Biochemist: How does a small helical binder hold a surface that mixes greasy side chains with loops whose backbone needs polar partners?

Structural biologist: That is the problem posed by this aldehyde-activating protein from Erythrobacteraceae. Every structure and binding effect here is computed; none of the binders has been made or assayed.

Biochemist: The target sequence is MSYRSTCHCGTISATVSGDLPAEAMTCNCSICRRKGTVLHFVSSDEAALDAPTDKLGDYTFNKDAIHHHFCMVCGCTPFATGTDPQGNEMVAVNLRCVPECDLDQLKLTTVDGASF

The starting minibinder, our first baseline, is SRRARMLRRLMRISKALKRAIKYVKKNGLSGKLLKRLKQAFIRTNFRILMLMEYMSEEELEEAQHN

Folding the sequences together gives this model.
Amino acid sequence: MSYRSTCHCGTISATVSGDLPAEAMTCNCSICRRKGTVLHFVSSDEAALDAPTDKLGDYTFNKDAIHHHFCMVCGCTPFATGTDPQGNEMVAVNLRCVPECDLDQLKLTTVDGASF
Amino acid sequence: SRRARMLRRLMRISKALKRAIKYVKKNGLSGKLLKRLKQAFIRTNFRILMLMEYMSEEELEEAQHN
Repeated sequence: MSYRSTCHCGTISATVSGDLPAEAMTCNCSICRRKGTVLHFVSSDEAALDAPTDKLGDYTFNKDAIHHHFCMVCGCTPFATGTDPQGNEMVAVNLRCVPECDLDQLKLTTVDGASF
Repeated sequence: SRRARMLRRLMRISKALKRAIKYVKKNGLSGKLLKRLKQAFIRTNFRILMLMEYMSEEELEEAQHN
């Protein structure tokens, strides 16, 4: 049981172990409000990334702890990665990039990142 | 500061979730509960990273001293 988060052209993707989630997070912080991502978080050992090095965009800011990845061919953002201060490696999966995910059925939690 | 207080709160939640996961594993409790706790833990940790990306070094220091 797995699902894939893919950019539009197929160049970069993440294969995620398990069933499609029923819940997801949105955030209104500066970068998230611009990207419009619908996020589901997994441990990095639950996600296999398939991205040619020369096609995988990597945007970071301030603390450089979160890598906001994007496809350098088509611009889509199927995933981001991060490591917490305790060394836990995580992947944020953008469910907008999962074709079989019915976004209207998700239970959404909005994080108020603008009030940070 | 507000950000420092929020960071401390999230760190306490993360720590509590880590302890709960350890307890559930040790006692062989249901896989559904364990799955939900792990999801909450990862989500909380990513929220910590998101908050920290908008904090100054001064605010981070404040969070550690209170």

The first trial changes binder lysine 18 to leucine and glutamate 57 to arginine. What happens?

Structural biologist: Predicted binding is weaker. Position 18 only grazes the target either way, while position 57, in helix 3, loses its salt bridge to target Lys63. Charge reversal is the likelier cause, though it isn't isolated.

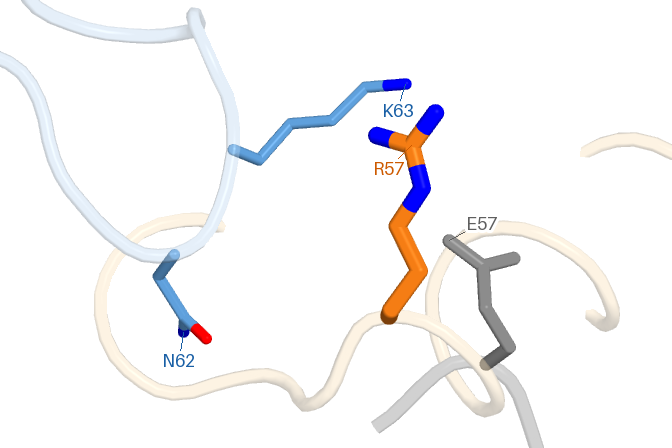
Glutamate 57 to arginine near target Asn62 and Lys63, with the old side chain gray, the new orange and the target blue. Only one of the repeated predictions is pictured each time, with dashes for its possible hydrogen bonds; only those that persist from model to model count as bonds in the text.

Biochemist: What about phenylalanine 41 to tyrosine with tyrosine 54 to glutamate, both in helix 2?

Structural biologist: Predicted binding is greatly reduced, and no reliable complex emerges. Binder Phe41 is peripheral, but Tyr54 lies against target Cys29, Ser30, Phe61 and Phe116. A carboxylate may suit that largely nonpolar patch poorly.

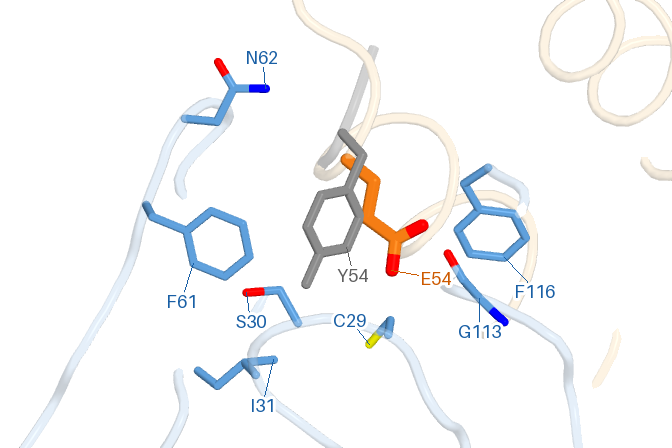
Tyrosine 54 to glutamate, overlaid on the earlier pose, near target Cys29, Phe61 and Phe116.

Biochemist: And leucine 49 to tyrosine?

Structural biologist: That is predicted to weaken binding sharply. Leucine nestles among target Ile66, Gly82, Thr83, Asp84 and Met90. Tyrosine keeps Ile66 and Met90 and reaches target Phe41, but the binder shifts, suggesting the ring is too bulky.

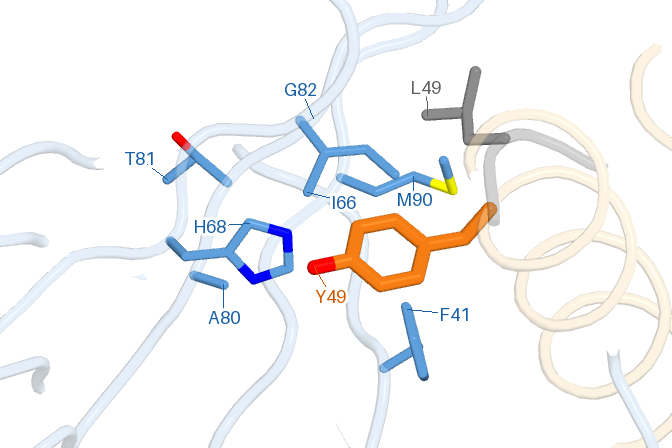
Leucine 49 to tyrosine among target Phe41, Ile66, Gly82 and Met90.

Biochemist: Lysine 18 to glutamate with phenylalanine 46 to tyrosine?

Structural biologist: Predicted binding is essentially unchanged. Position 18 stays marginal, and either ring at 46 meets target Phe41, Ile66, Met90 and Ala92, so the hydroxyl seems to fit.

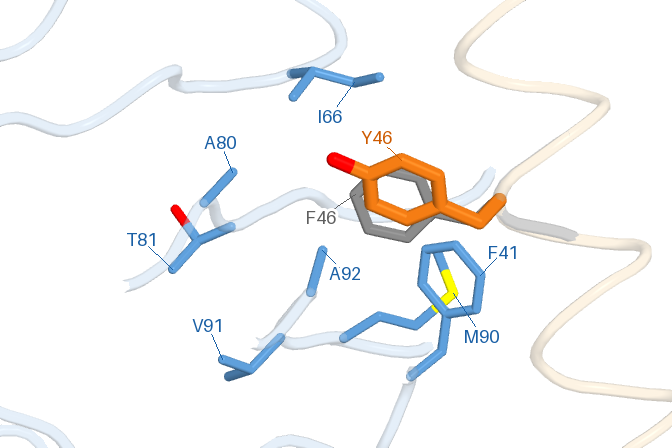
Phenylalanine 46 to tyrosine among target Phe41, Ile66, Met90 and Ala92.

Biochemist: What does glutamate 53 to aspartate do?

Structural biologist: It is predicted to strengthen binding, and it becomes the baseline. Glutamate hydrogen-bonds to the backbone of target Lys63 and Ala65; aspartate adds Asp64 and Ile66. The shorter side chain probably positions its carboxylate better for this loop's amide groups.

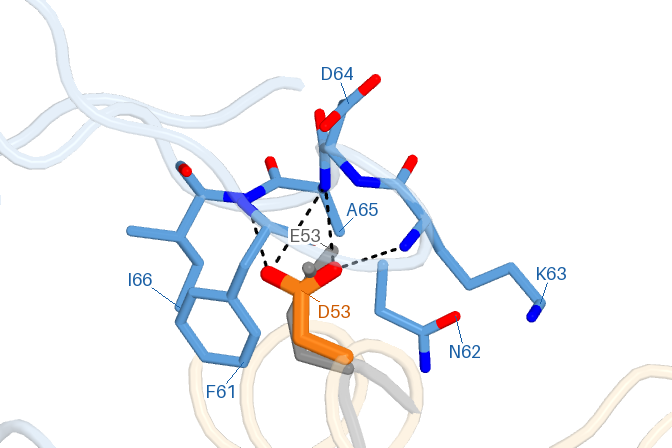
Glutamate 53 to aspartate beside the target loop from Phe61 to Ile66.

Biochemist: With Asp53 in place, how about methionine 50 to tryptophan and glutamate 57 to tryptophan?

Structural biologist: This is expected to be a much weaker binder, with no dependable placement. Met50 fits against target Met25, Cys27 and Ile66, where a rigid ring may crowd, and tryptophan at 57 cannot form the salt bridge. Either could be responsible.

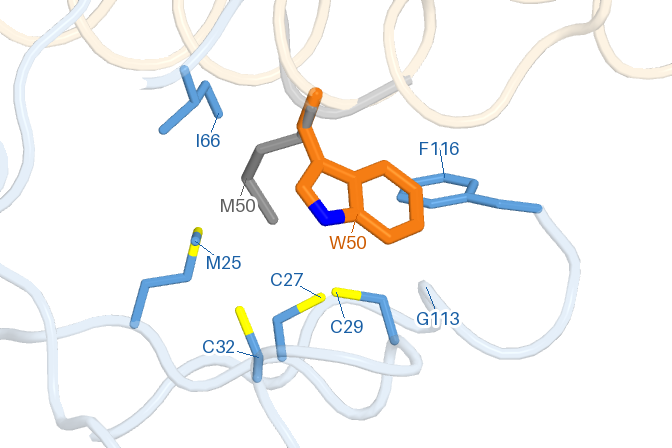
Methionine 50 to tryptophan, overlaid on the earlier pose, near target Met25, Cys27 and Ile66.

Biochemist: Tyrosine 54 to arginine?

Structural biologist: Predicted binding is far weaker. Arginine bonds to the backbone of target Ala114 and Phe116, but abandons Cys29, Phe61 and tyrosine's hydrogen bonds to the Ser30 and Ile31 backbone. Binder Phe46 also loses target Met90. The new contacts apparently don't compensate.

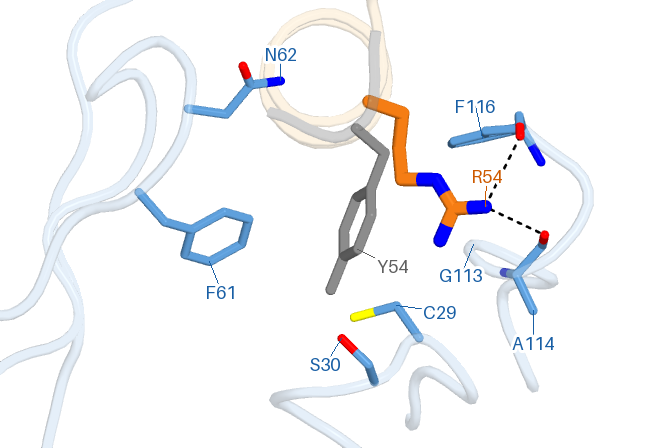
Tyrosine 54 to arginine near target Cys29, Phe61, Ala114 and Phe116.

Biochemist: Arginine 2 to lysine with tyrosine 54 to phenylalanine?

Structural biologist: Predicted binding stays about level. Position 2 loses its hydrogen bonds to target Ser115. Phenylalanine gives up tyrosine's hydrogen bonds too, yet still touches target Cys29 and Phe61, suggesting the ring matters more than the hydroxyl.

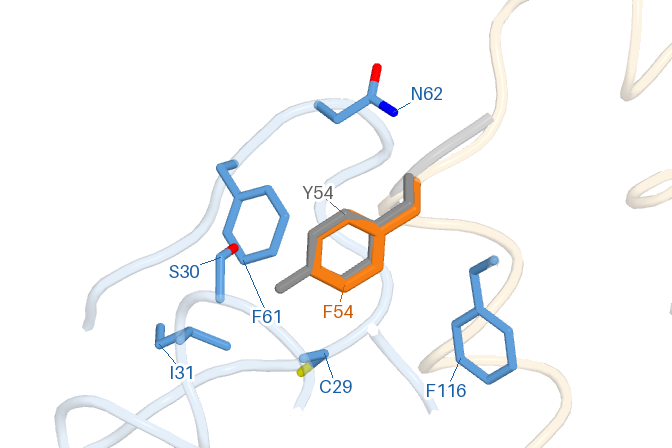
Tyrosine 54 to phenylalanine near target Cys29, Ser30 and Phe61.

Biochemist: Isoleucine 42 to valine?

Structural biologist: Little changes in predicted binding. Valine covers the same target residues, Phe41, Val42, Ser43 and Met90, so the extra carbon seems dispensable.

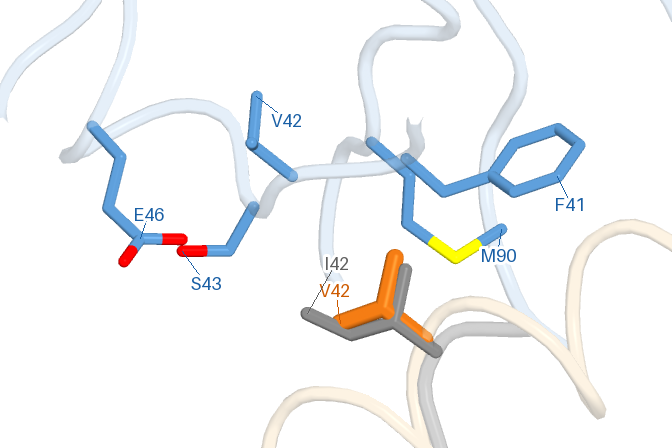
Isoleucine 42 to valine beside target Phe41, Val42, Ser43 and Met90.

Biochemist: Phenylalanine 41 to tryptophan with methionine 50 to arginine?

Structural biologist: The pair is predicted to weaken binding greatly. Tryptophan picks up target Asn88, while arginine keeps Cys27 but trades Met25 and Ile66 for Cys29. A charge in that greasy spot may be costly, though the tryptophan could contribute.

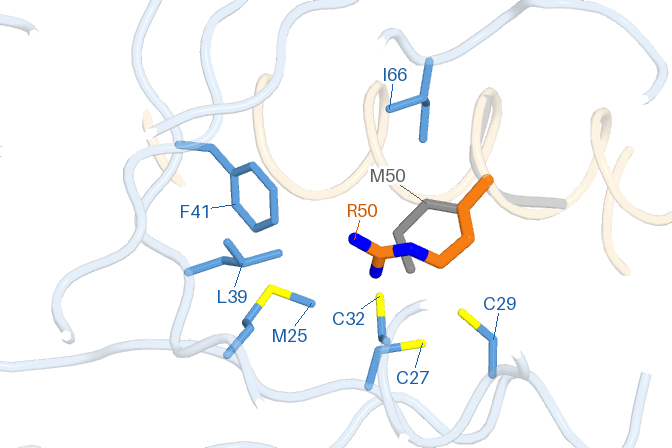
Methionine 50 to arginine near target Met25, Cys27, Cys29 and Ile66.

Biochemist: Tyrosine 54 to asparagine?

Structural biologist: Predicted binding is drastically reduced, and the binder's position becomes uncertain. A small amide presumably cannot replace the ring's surface against target Cys29 and Phe61.

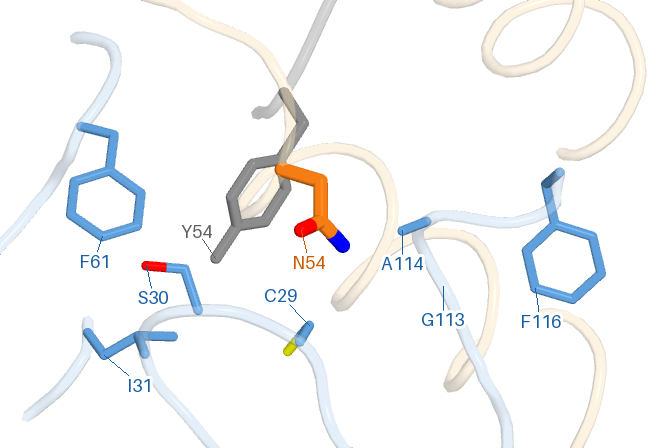
Tyrosine 54 to asparagine near target Cys29, Phe61 and Phe116.

Biochemist: Arginine 43 to lysine with glutamate 57 to aspartate?

Structural biologist: Predicted binding is improved, so both changes join the baseline. Like arginine, lysine rests against target Phe41, but it also reaches Met25 and hydrogen-bonds to Thr109. Aspartate preserves the salt bridge to target Lys63. Lysine's new contacts could explain the gain, but neither change appears alone.

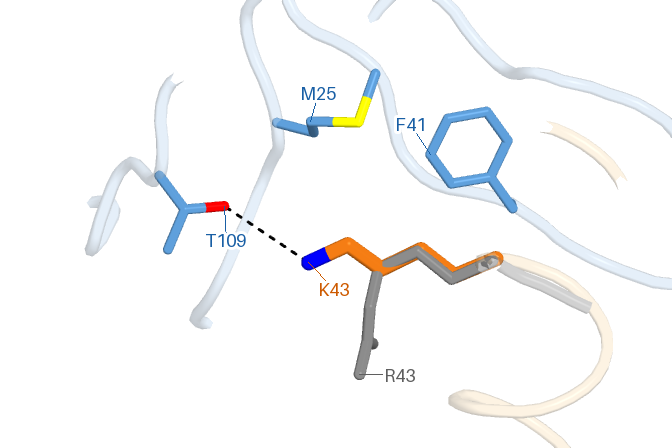
Arginine 43 to lysine near target Met25, Phe41 and Thr109.

Biochemist: How does tyrosine 54 to arginine fare on this baseline?

Structural biologist: It is expected to be a weaker binder. Arginine again leaves target Cys29 and Phe61, bonding to the backbone of Gly113, Ala114 and Phe116. Binder Met50 also loses target Met25, so the disturbance seems to spread.

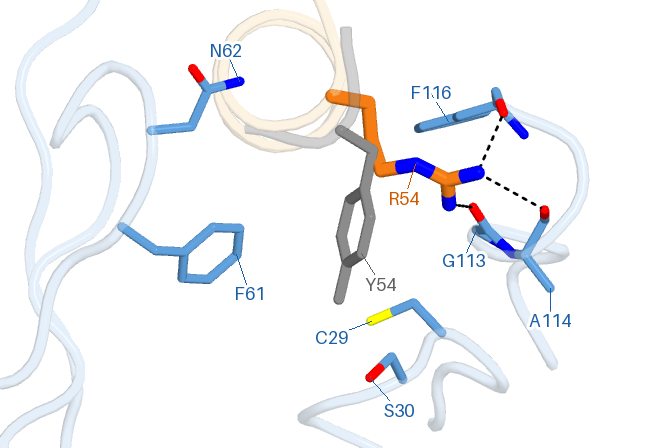
Tyrosine 54 to arginine near target Phe61, Gly113, Ala114 and Phe116.

Biochemist: Arginine 3 to lysine with glutamine 39 to arginine?

Structural biologist: Predicted binding is about the same. Lys3, in helix 1, still touches target Phe116 but lacks arginine's hydrogen bond to its backbone. Position 39 goes from brushing target His40 to a salt bridge with Glu46. The effects may cancel, or both may be small.

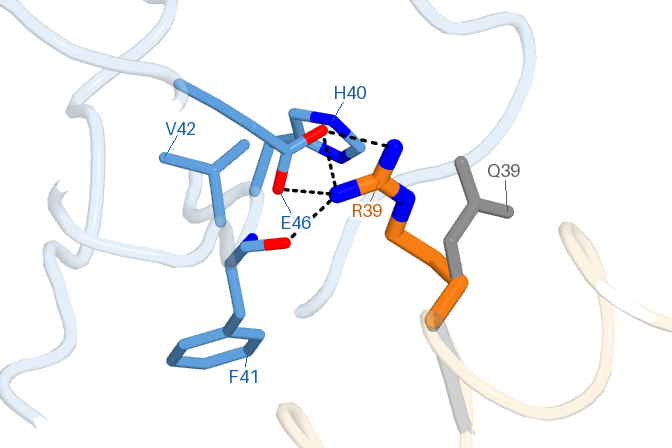
Glutamine 39 to arginine near target His40 and Glu46.

Biochemist: Phenylalanine 46 to tryptophan?

Structural biologist: That leaves predicted binding much as it is. Tryptophan keeps most of the same target neighbors, exchanging Val91 for Ala80. This pocket appears to accept a larger ring without rewarding it.

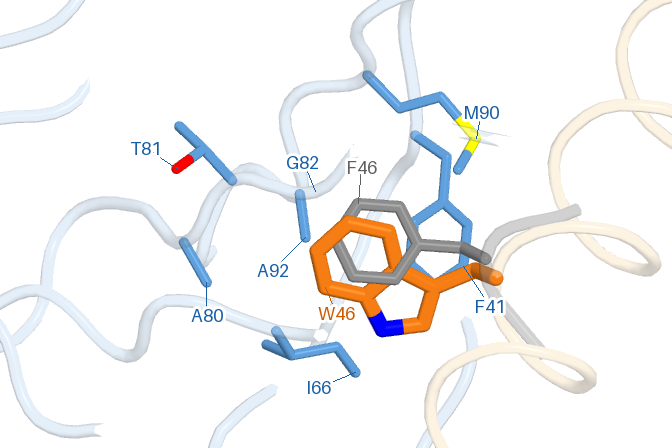
Phenylalanine 46 to tryptophan among target Phe41, Ile66, Ala80 and Met90.

Biochemist: Arginine 3 to lysine with tyrosine 54 to arginine?

Structural biologist: Predicted binding is much weaker. Lys3 lacks the hydrogen bond to target Phe116, and Arg54 bonds to the Gly113 backbone while missing Cys29 and Phe61. Losing the ring probably drives this, since arginine alone is also unfavorable there.

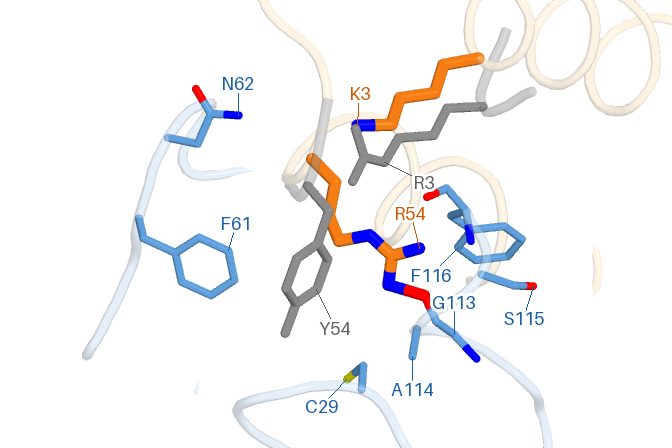
Tyrosine 54 to arginine and arginine 3 to lysine near target Phe61, Gly113 and Phe116.

Biochemist: Isoleucine 42 to leucine?

Structural biologist: Predicted binding hardly moves. Leucine retains target Phe41, Val42, Ser43 and Met90, so the branching pattern seems unimportant.

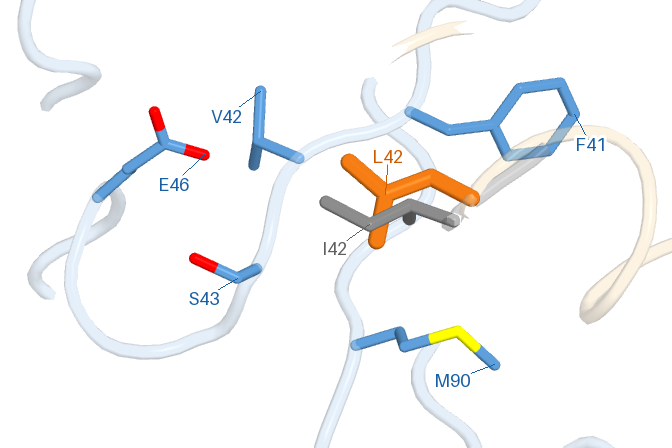
Isoleucine 42 to leucine beside target Phe41, Val42, Ser43 and Met90.

Biochemist: Which design is best overall?

Structural biologist: The one carrying lysine 43, aspartate 53 and aspartate 57. Its predicted binding is far stronger than the starting design's, and its interface is modelled with confidence.

Its sequence is SRRARMLRRLMRISKALKRAIKYVKKNGLSGKLLKRLKQAFIKTNFRILMLMDYMSDEELEEAQHN

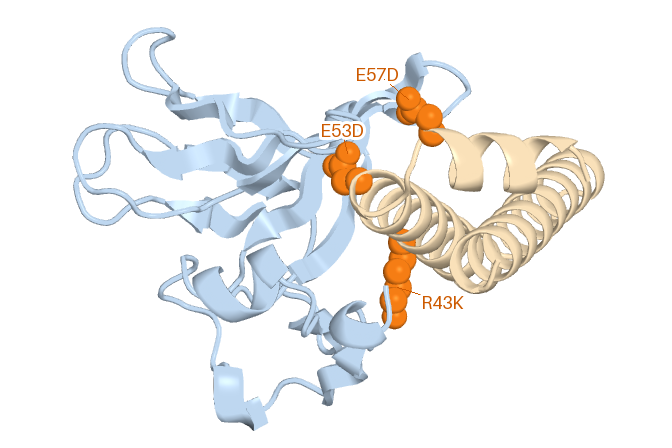
The final complex, with the target pale blue, the binder pale orange and the changed side chains as orange spheres.

Biochemist: So what does this target want from a binder?

Structural biologist: The predictions favor a nonpolar face on helix 2, flanked by polar anchors. Binder position 42 takes isoleucine, valine or leucine, and 46 takes phenylalanine, tyrosine or tryptophan. Leucine suits 49, methionine suits 50, and 54 wants tyrosine or phenylalanine against target Cys29 and Phe61. Aspartate at 53 grips the target's loop backbone, while lysine at 43 and aspartate at 57, favored as a pair, engage target Thr109 and Lys63.

The predictions argue against tyrosine at 49 and against replacing the ring at 54 with a charged or small polar side chain. Less certainly, because those changes come in pairs, they disfavor bulk or charge at 50 and losing the acid at 57.